Q: The target is the bacterial PRTRC system protein B: MSMPALLSHFGINTARYVTADGEIVFDGSTSGSVTQIADHSFHGGEDESDDGFEGSSAWWDDEVELNRNIEAMEKAFPRFVYVPADDGHGPCWLGEINTGRGRFRIGIFTRRDQGLPRVIPATRQLGIPAGRGWSQPPHLYLSGNLCVADKADWDPAEHTAATVTAWAAHWLAAYTEWRVTRKWPVEGVRSIVA

The starting design is an 85-residue minibinder: RRRRSDEDEELLRDLRREIRRRRRGKDKDKEEREIIEVLEILADFLETVLSNGRDDVYKMLLKAARRLLRRARRDDDDDDDERRR

Predicted starting complex, target first:
Amino acid sequence: MSMPALLSHFGINTARYVTADGEIVFDGSTSGSVTQIADHSFHGGEDESDDGFEGSSAWWDDEVELNRNIEAMEKAFPRFVYVPADDGHGPCWLGEINTGRGRFRIGIFTRRDQGLPRVIPATRQLGIPAGRGWSQPPHLYLSGNLCVADKADWDPAEHTAATVTAWAAHWLAAYTEWRVTRKWPVEGVRSIVA
Amino acid sequence: RRRRSDEDEELLRDLRREIRRRRRGKDKDKEEREIIEVLEILADFLETVLSNGRDDVYKMLLKAARRLLRRARRDDDDDDDERRR
Repeated sequence: MSMPALLSHFGINTARYVTADGEIVFDGSTSGSVTQIADHSFHGGEDESDDGFEGSSAWWDDEVELNRNIEAMEKAFPRFVYVPADDGHGPCWLGEINTGRGRFRIGIFTRRDQGLPRVIPATRQLGIPAGRGWSQPPHLYLSGNLCVADKADWDPAEHTAATVTAWAAHWLAAYTEWRVTRKWPVEGVRSIVA
Repeated sequence: RRRRSDEDEELLRDLRREIRRRRRGKDKDKEEREIIEVLEILADFLETVLSNGRDDVYKMLLKAARRLLRRARRDDDDDDDERRR
């Protein structure tokens, strides 16, 4: 049992929130709009899967579902820009996350199979120099995309692109801590805000 | 493979050159400014995915970049033609 789960069992608020800029906070401040970060675990392991969809219509042809995602992003991350789907990709959002310790341009790319959206960093390199080589952070797919959650954490009926953007902000906060300490935070980004 | 990088790098340089030209251009309406912002973000992403050897993602986003370039050029064609003469 993790410490957050134990504290929640006894009614202690362990919720994490993210600002529109992507900074992680714990008090749910009302001075600006904040979004609660849904439960998730940073993933490590197998590489990111290919899109498995073969149907004739895509989920984004349902305007109710598409607008649910667009409205969630406009509310939570209004500075992210929406790029409509085309033959090569699903609806996606591009923007910048400021963790307070670094600025990171990312894209949130939804999938035709409604699997966990891809989080593609636009920064040229994630990691640190290591001698003549390069040391990548944990929880990074071989593709260079961020492993922001387990597939089991993602539920397309409950979650939106804003859910994944919040998970990405959490990942990036952990990453900026890792750059300093060389140790990935086991429970994620709560320690960064403290 | 990595041979894509010469042609792909040239496309990215052309895209960034076009973005710089449009940022310096005459007064822009709100839609044009938004297109320029999307183009900048897209160019950064294309550079990242190209650097990571993600040809699949690169090809996917290239189409969107070309479409936005055409839209931006259409919105600004009269001014560009005047300056080029």

Where do they meet?

A: At a patch of target strands carrying V81, L94, R105, F109 and I120, bordered by loops that include D86, D87, H89 and A122. The binder presents its second and third helices. Every structure and every change in binding here is a prediction, not a measurement. Each candidate is compared with the template, meaning the best design so far.

Q: What happens with M to L at position 60 and K to E at position 63?

A: The candidate ranks lower than the starting design. In the template's third helix, M60 rests against the target's G88, H89 and F109, while K63 forms a salt bridge with its D87. The candidate has no reliable pose. Glutamate could be repelled by that acidic loop, but the swaps are not separated.

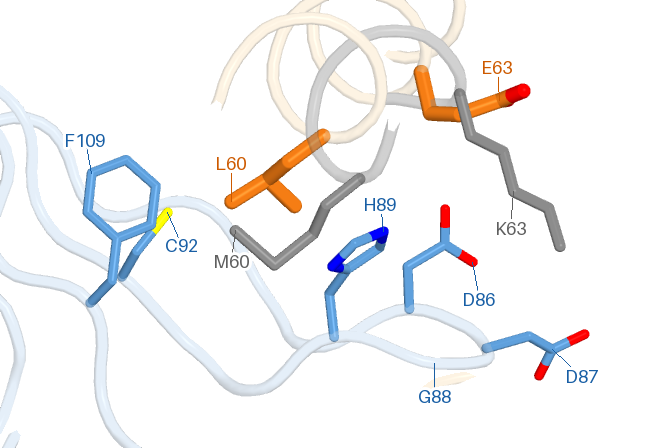
Binder swaps M60L and K63E near target D87, H89 and F109, with old side chains gray, new ones orange and target residues blue. Each close-up shows one of several predicted models, with close polar atoms joined by dashes; a bond that most other predictions lack is treated as absent in the text.

Q: And S to Y at position 51, with R to T at position 67?

A: This pair underperforms in silico. The binder's S51, in the second helix, has no lasting target contact, while R67, in the third, pairs with the target's D86. Threonine cannot keep that salt bridge, though the bulky tyrosine may also matter, and the candidate's placement is uncertain.

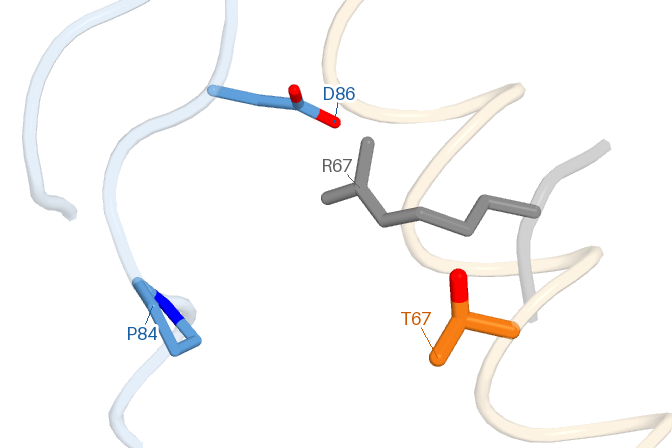
Binder swap R67T with target P84 and D86.

Q: What about F to Q at position 45 and R to K at position 67?

A: The candidate ranks far lower. From the second helix, the binder's F45 lies against the target's L94, R105, I106, G107 and A122. No dependable pose emerges after the swaps. Lysine keeps the charge that R67 offers the target's D86, so losing the hydrophobic ring is the likelier cause, though it is not isolated.

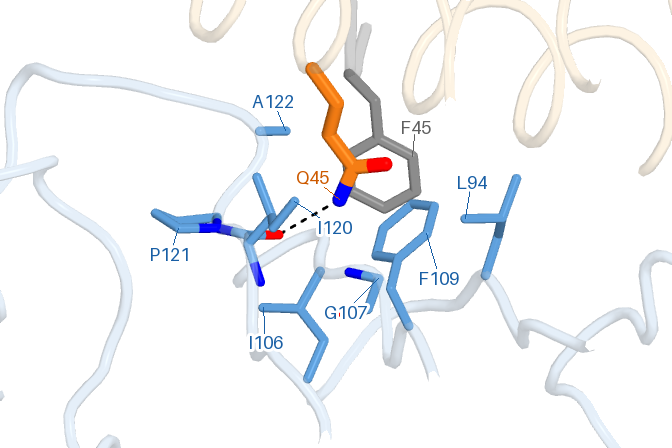
Binder swap F45Q with target L94, I106, G107, F109 and A122.

Q: How does L to F at position 61 fare?

A: It underperforms in silico. The binder's L61, in the third helix, leans on the target's F109. A rigid ring may be too bulky there, but the modelled pose is too uncertain to show it.

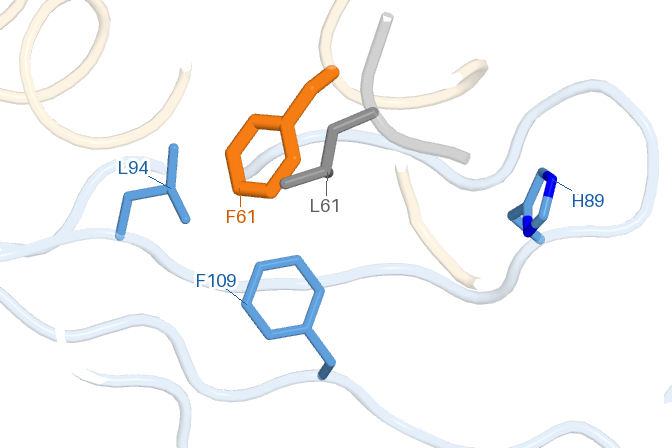
Binder swap L61F with target H89, L94 and F109.

Q: What comes of E to R at position 34 and M to F at position 60?

A: This candidate ranks higher and becomes the template. In the second helix, the binder's E34 has no consistent partner, and R34 only grazes the target from P78 to V81. Where M60 meets the target's G88, H89 and F109, F60 nestles against V83, D86, H89 and C92. The binder's F45 also gains target F109, and its K63 gains a salt bridge to target D86. The ring plausibly fills this hollow better, but the credit belongs to the pair.

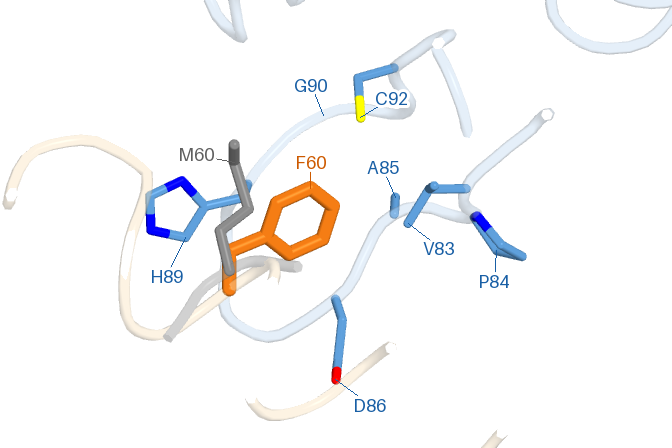
Binder swap M60F with target V83, D86, H89 and C92, the old binder laid onto the new pose.

Q: And N to Q at position 52, with L to R at position 61?

A: Together they rank lower. The binder's N52, in the loop between the two helices, has no stable contact, and Q52 merely brushes the target's R124. The binder's R61 still meets the target's F109, as leucine does. A charge on that hydrophobic surface may be costly, but either swap could be responsible.

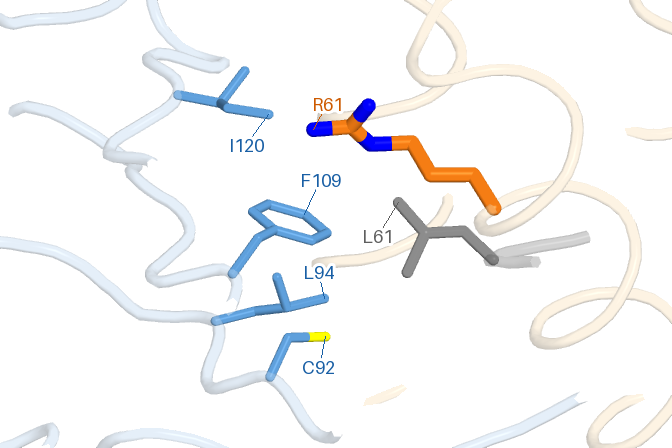
Binder swap L61R with target C92, L94, F109 and I120.

Q: What about F to Q at position 60 and K to N at position 63?

A: The template outperforms this candidate in silico. The binder's Q60 lies against the target's F109, giving up the ring's contacts with V83, D86, H89 and C92. Its N63 only skims the target's D86, where lysine bridges to both D86 and D87. Packing and charge pairing go together, so their separate costs are unknown.

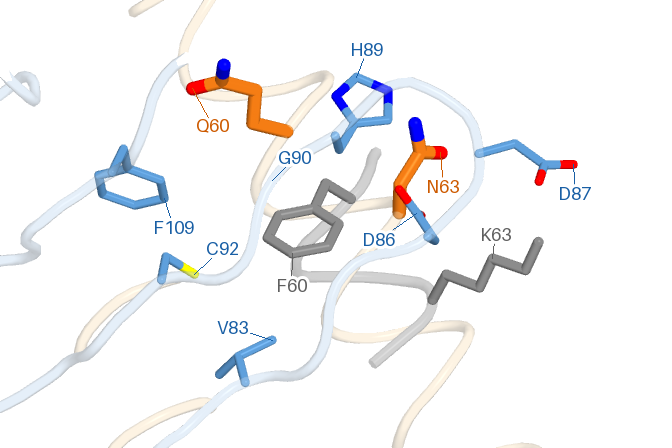
Binder swaps F60Q and K63N with target V83, D86, D87, H89 and F109.

Q: What does V to D at position 57 do?

A: It outperforms the template in silico and is carried forward. In the third helix, the binder's V57 rests on the target's F109. Aspartate keeps that contact while adding a hydrogen bond to the target's H89 and a salt bridge to its R118. The binder's D56 now meets H89 too, while its R54 loses a hydrogen bond to target N145 and settles beside R118, despite their like charges. The gain probably comes from supplying partners for polar groups bordering the hydrophobic patch.

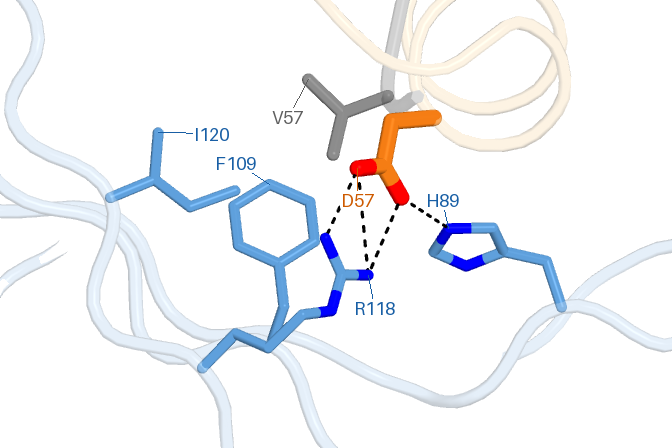
Binder swap V57D with target H89, F109, R118 and I120.

Q: And F to A at position 60?

A: That ranks far lower. The binder's F60 now spans the target's V83 through D86, plus H89 and C92, and alanine keeps only H89. The binder's R54 and D56 also lose their target contacts, although its Y58 gains target I120. A methyl group presumably leaves the hollow too empty.

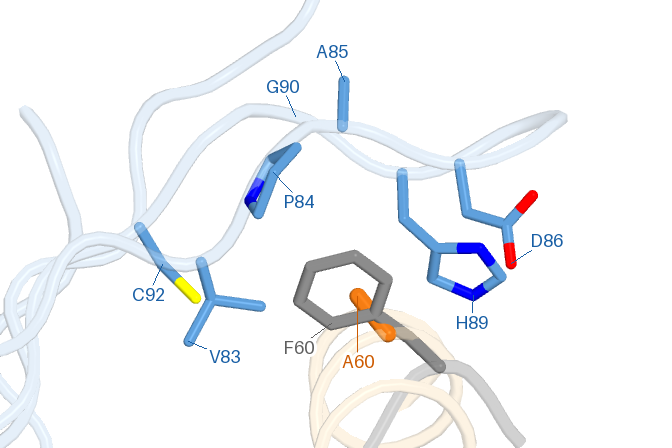
Binder swap F60A with target V83, P84, A85, D86, H89 and C92.

Q: How about E to Q at position 37?

A: The two designs rank about level, so the template stays. The binder's E37, in the second helix, forms a salt bridge with the target's R79, and glutamine holds no regular contact. The bridge seems to add little, perhaps because water competes for both charges.

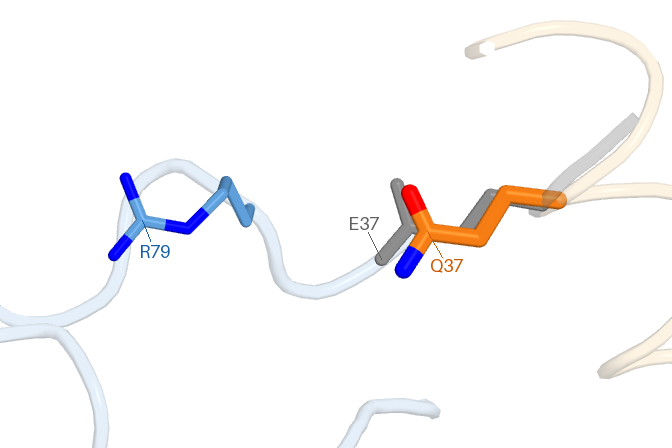
Binder swap E37Q with target R79.

Q: And N to E at position 52?

A: It underperforms by a wide margin in silico. Old and new loop residues alike only graze the target's R124, so no salt bridge forms. The binder's R54 leaves target R118 and approaches the similarly charged R124, its I41 loses target R105, and its F60 gains target F109. The loop may be rearranging, but contacts at position 52 do not explain the drop.

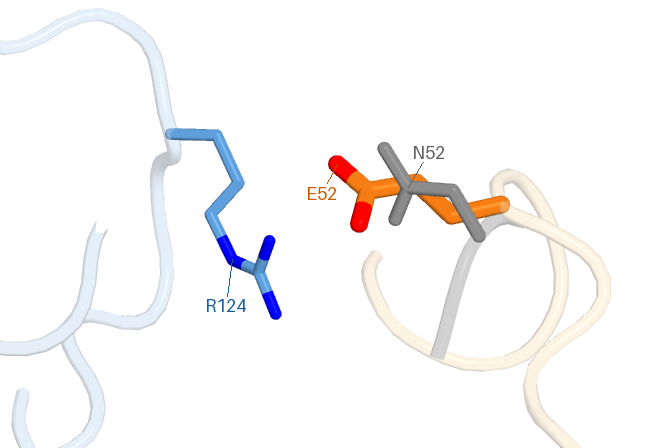
Binder swap N52E with target R124, the old binder laid onto the new pose.

Q: What happens with F to W at position 60?

A: The candidate ranks far below the template. Tryptophan keeps the target's H89 and C92 and reaches F109, but loses V83 through D86. The binder's Y58 and L61 gain contacts, while its I41 loses target R105 and its R54 loses target R118. Since alanine also fares badly, the hollow seems to want phenylalanine's particular size and shape.

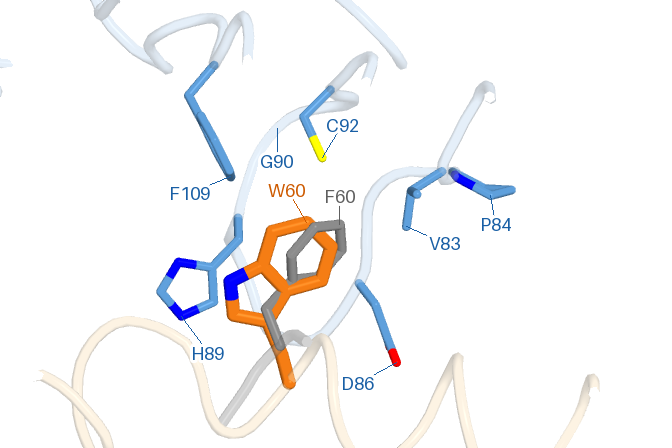
Binder swap F60W with target V83, D86, H89, C92 and F109.

Q: And L to M at position 61?

A: Methionine ranks higher, giving a new template. By this point the binder's L61 makes only glancing contact with the target's L94 and F109, whereas M61 sits firmly against L94. A flexible, unbranched hydrophobic chain can probably reach that surface without the bulk of phenylalanine or the charge of arginine.

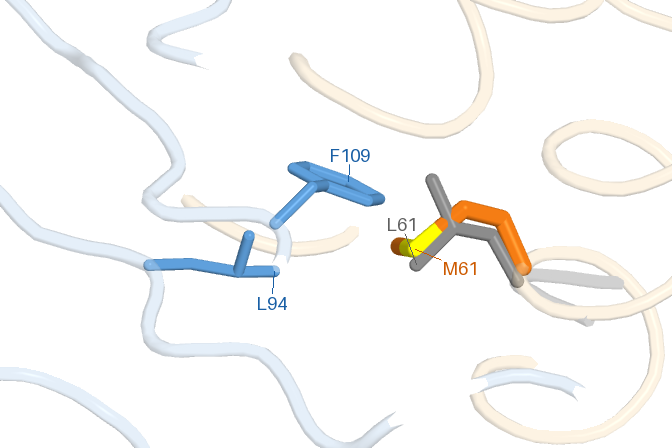
Binder swap L61M with target L94 and F109.

Q: What about V to T at position 38 and D to E at position 56?

A: The pair underperforms in silico. In the second helix, the binder's T38 meets the target's V81 as valine does, but brings a hydroxyl to a nonpolar contact. In the third, E56 has only a faint touch on the target's H89, where aspartate sits close. The binder's M61 gains target F109, but its D57 loses the bridge to target R118, and its R34 loses a hydrogen bond to the backbone of target R79. Either swap could account for the decline.

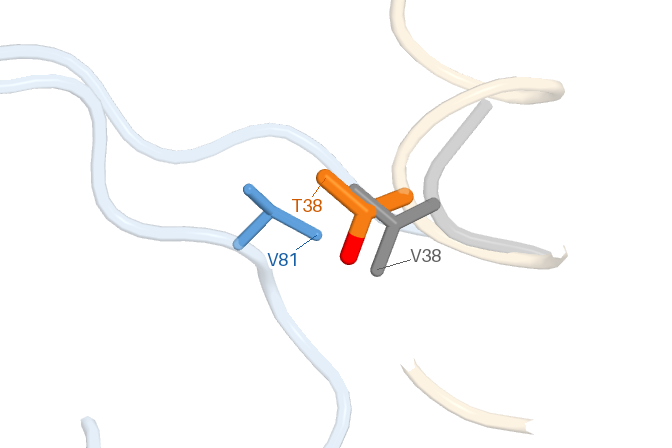
Binder swap V38T with target V81.

Q: And E to H at position 40, with I to F at position 41?

A: These rank much lower. In the second helix, the binder's E40 forms a salt bridge with the target's R105, and I41 fits against its V81, L94 and R105. The candidate cannot be placed with confidence. Losing the acid, crowding the strands with a ring, or both could be the cause.

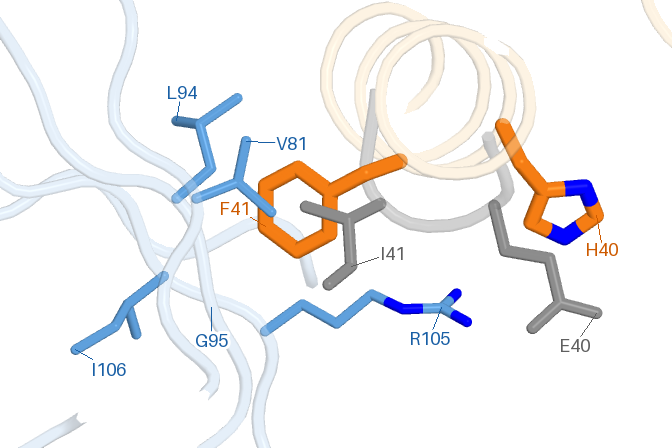
Binder swaps E40H and I41F with target V81, L94, R105 and I106.

Q: How does M to I at position 61 fare?

A: It underperforms heavily in silico. The binder's I61 meets the target's F109 instead of L94, and its R54 and D56 lose target R118 and H89. Hydrophobicity alone seems insufficient: isoleucine is shorter than methionine and branches next to the backbone, which may alter how the helix sits.

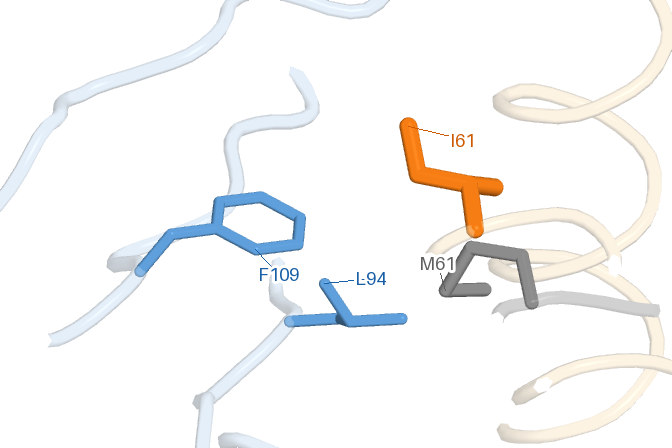
Binder swap M61I with target L94 and F109.

Q: And D to K at position 57?

A: Lysine ranks far lower. The aspartate's contacts with the target's H89, F109 and R118 disappear, and K57 only skirts its I120, P121 and S143 through N145. The pose shifts, with some new contacts, but the binder's E40 loses its bridge to target R105 and its F45 loses target G107. Repulsion from R118 is a plausible cause, consistent with the gain from aspartate.

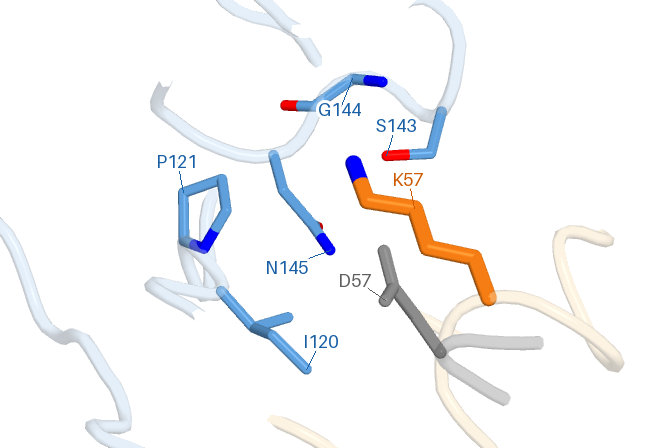
Binder swap D57K with target I120, P121, S143, G144 and N145, the old binder laid onto the new pose.

Q: Which design is best overall?

A: The one carrying E to R at position 34, V to D at position 57, M to F at position 60 and L to M at position 61. It ranks far higher than the start, and its predicted interface is confident.

Its sequence is: RRRRSDEDEELLRDLRREIRRRRRGKDKDKEERRIIEVLEILADFLETVLSNGRDDDYKFMLKAARRLLRRARRDDDDDDDERRR

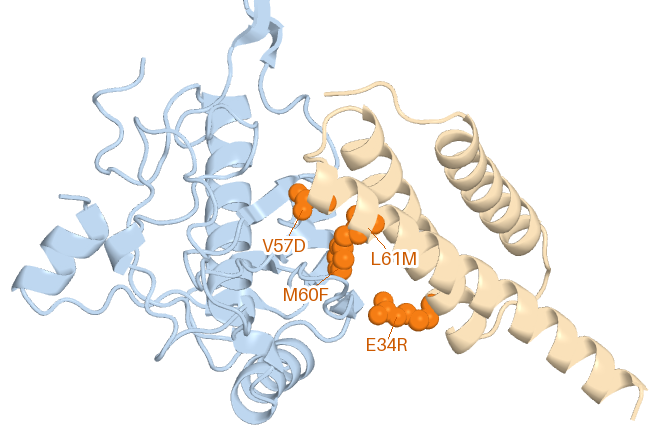
The whole final complex, with the target pale blue, the binder pale orange and side chains that differ from the start as orange spheres.

Q: What does this target want from a binder?

A: The predictions favor a closely fitted hydrophobic center. The binder's V38, I41 and F45 cover the target's strands around V81, L94 and F109, although they are only ever changed alongside other swaps. The evidence is firmer for phenylalanine at binder position 60, between the target's V83, H89 and C92, and for flexible methionine at 61, reaching its L94.

Around that center, the predictions favor complementary charges, most clearly aspartate at binder position 57, facing the target's H89 and R118. The binder's E40 and D44 pair with target R105, and its K63 with target D86 and D87, though their individual worth is untested. The acid at binder position 37 appears dispensable, and R34's own contribution is unknown.

The predictions disfavor alanine or tryptophan at binder position 60, phenylalanine or isoleucine at 61, lysine at 57 and glutamate at 52.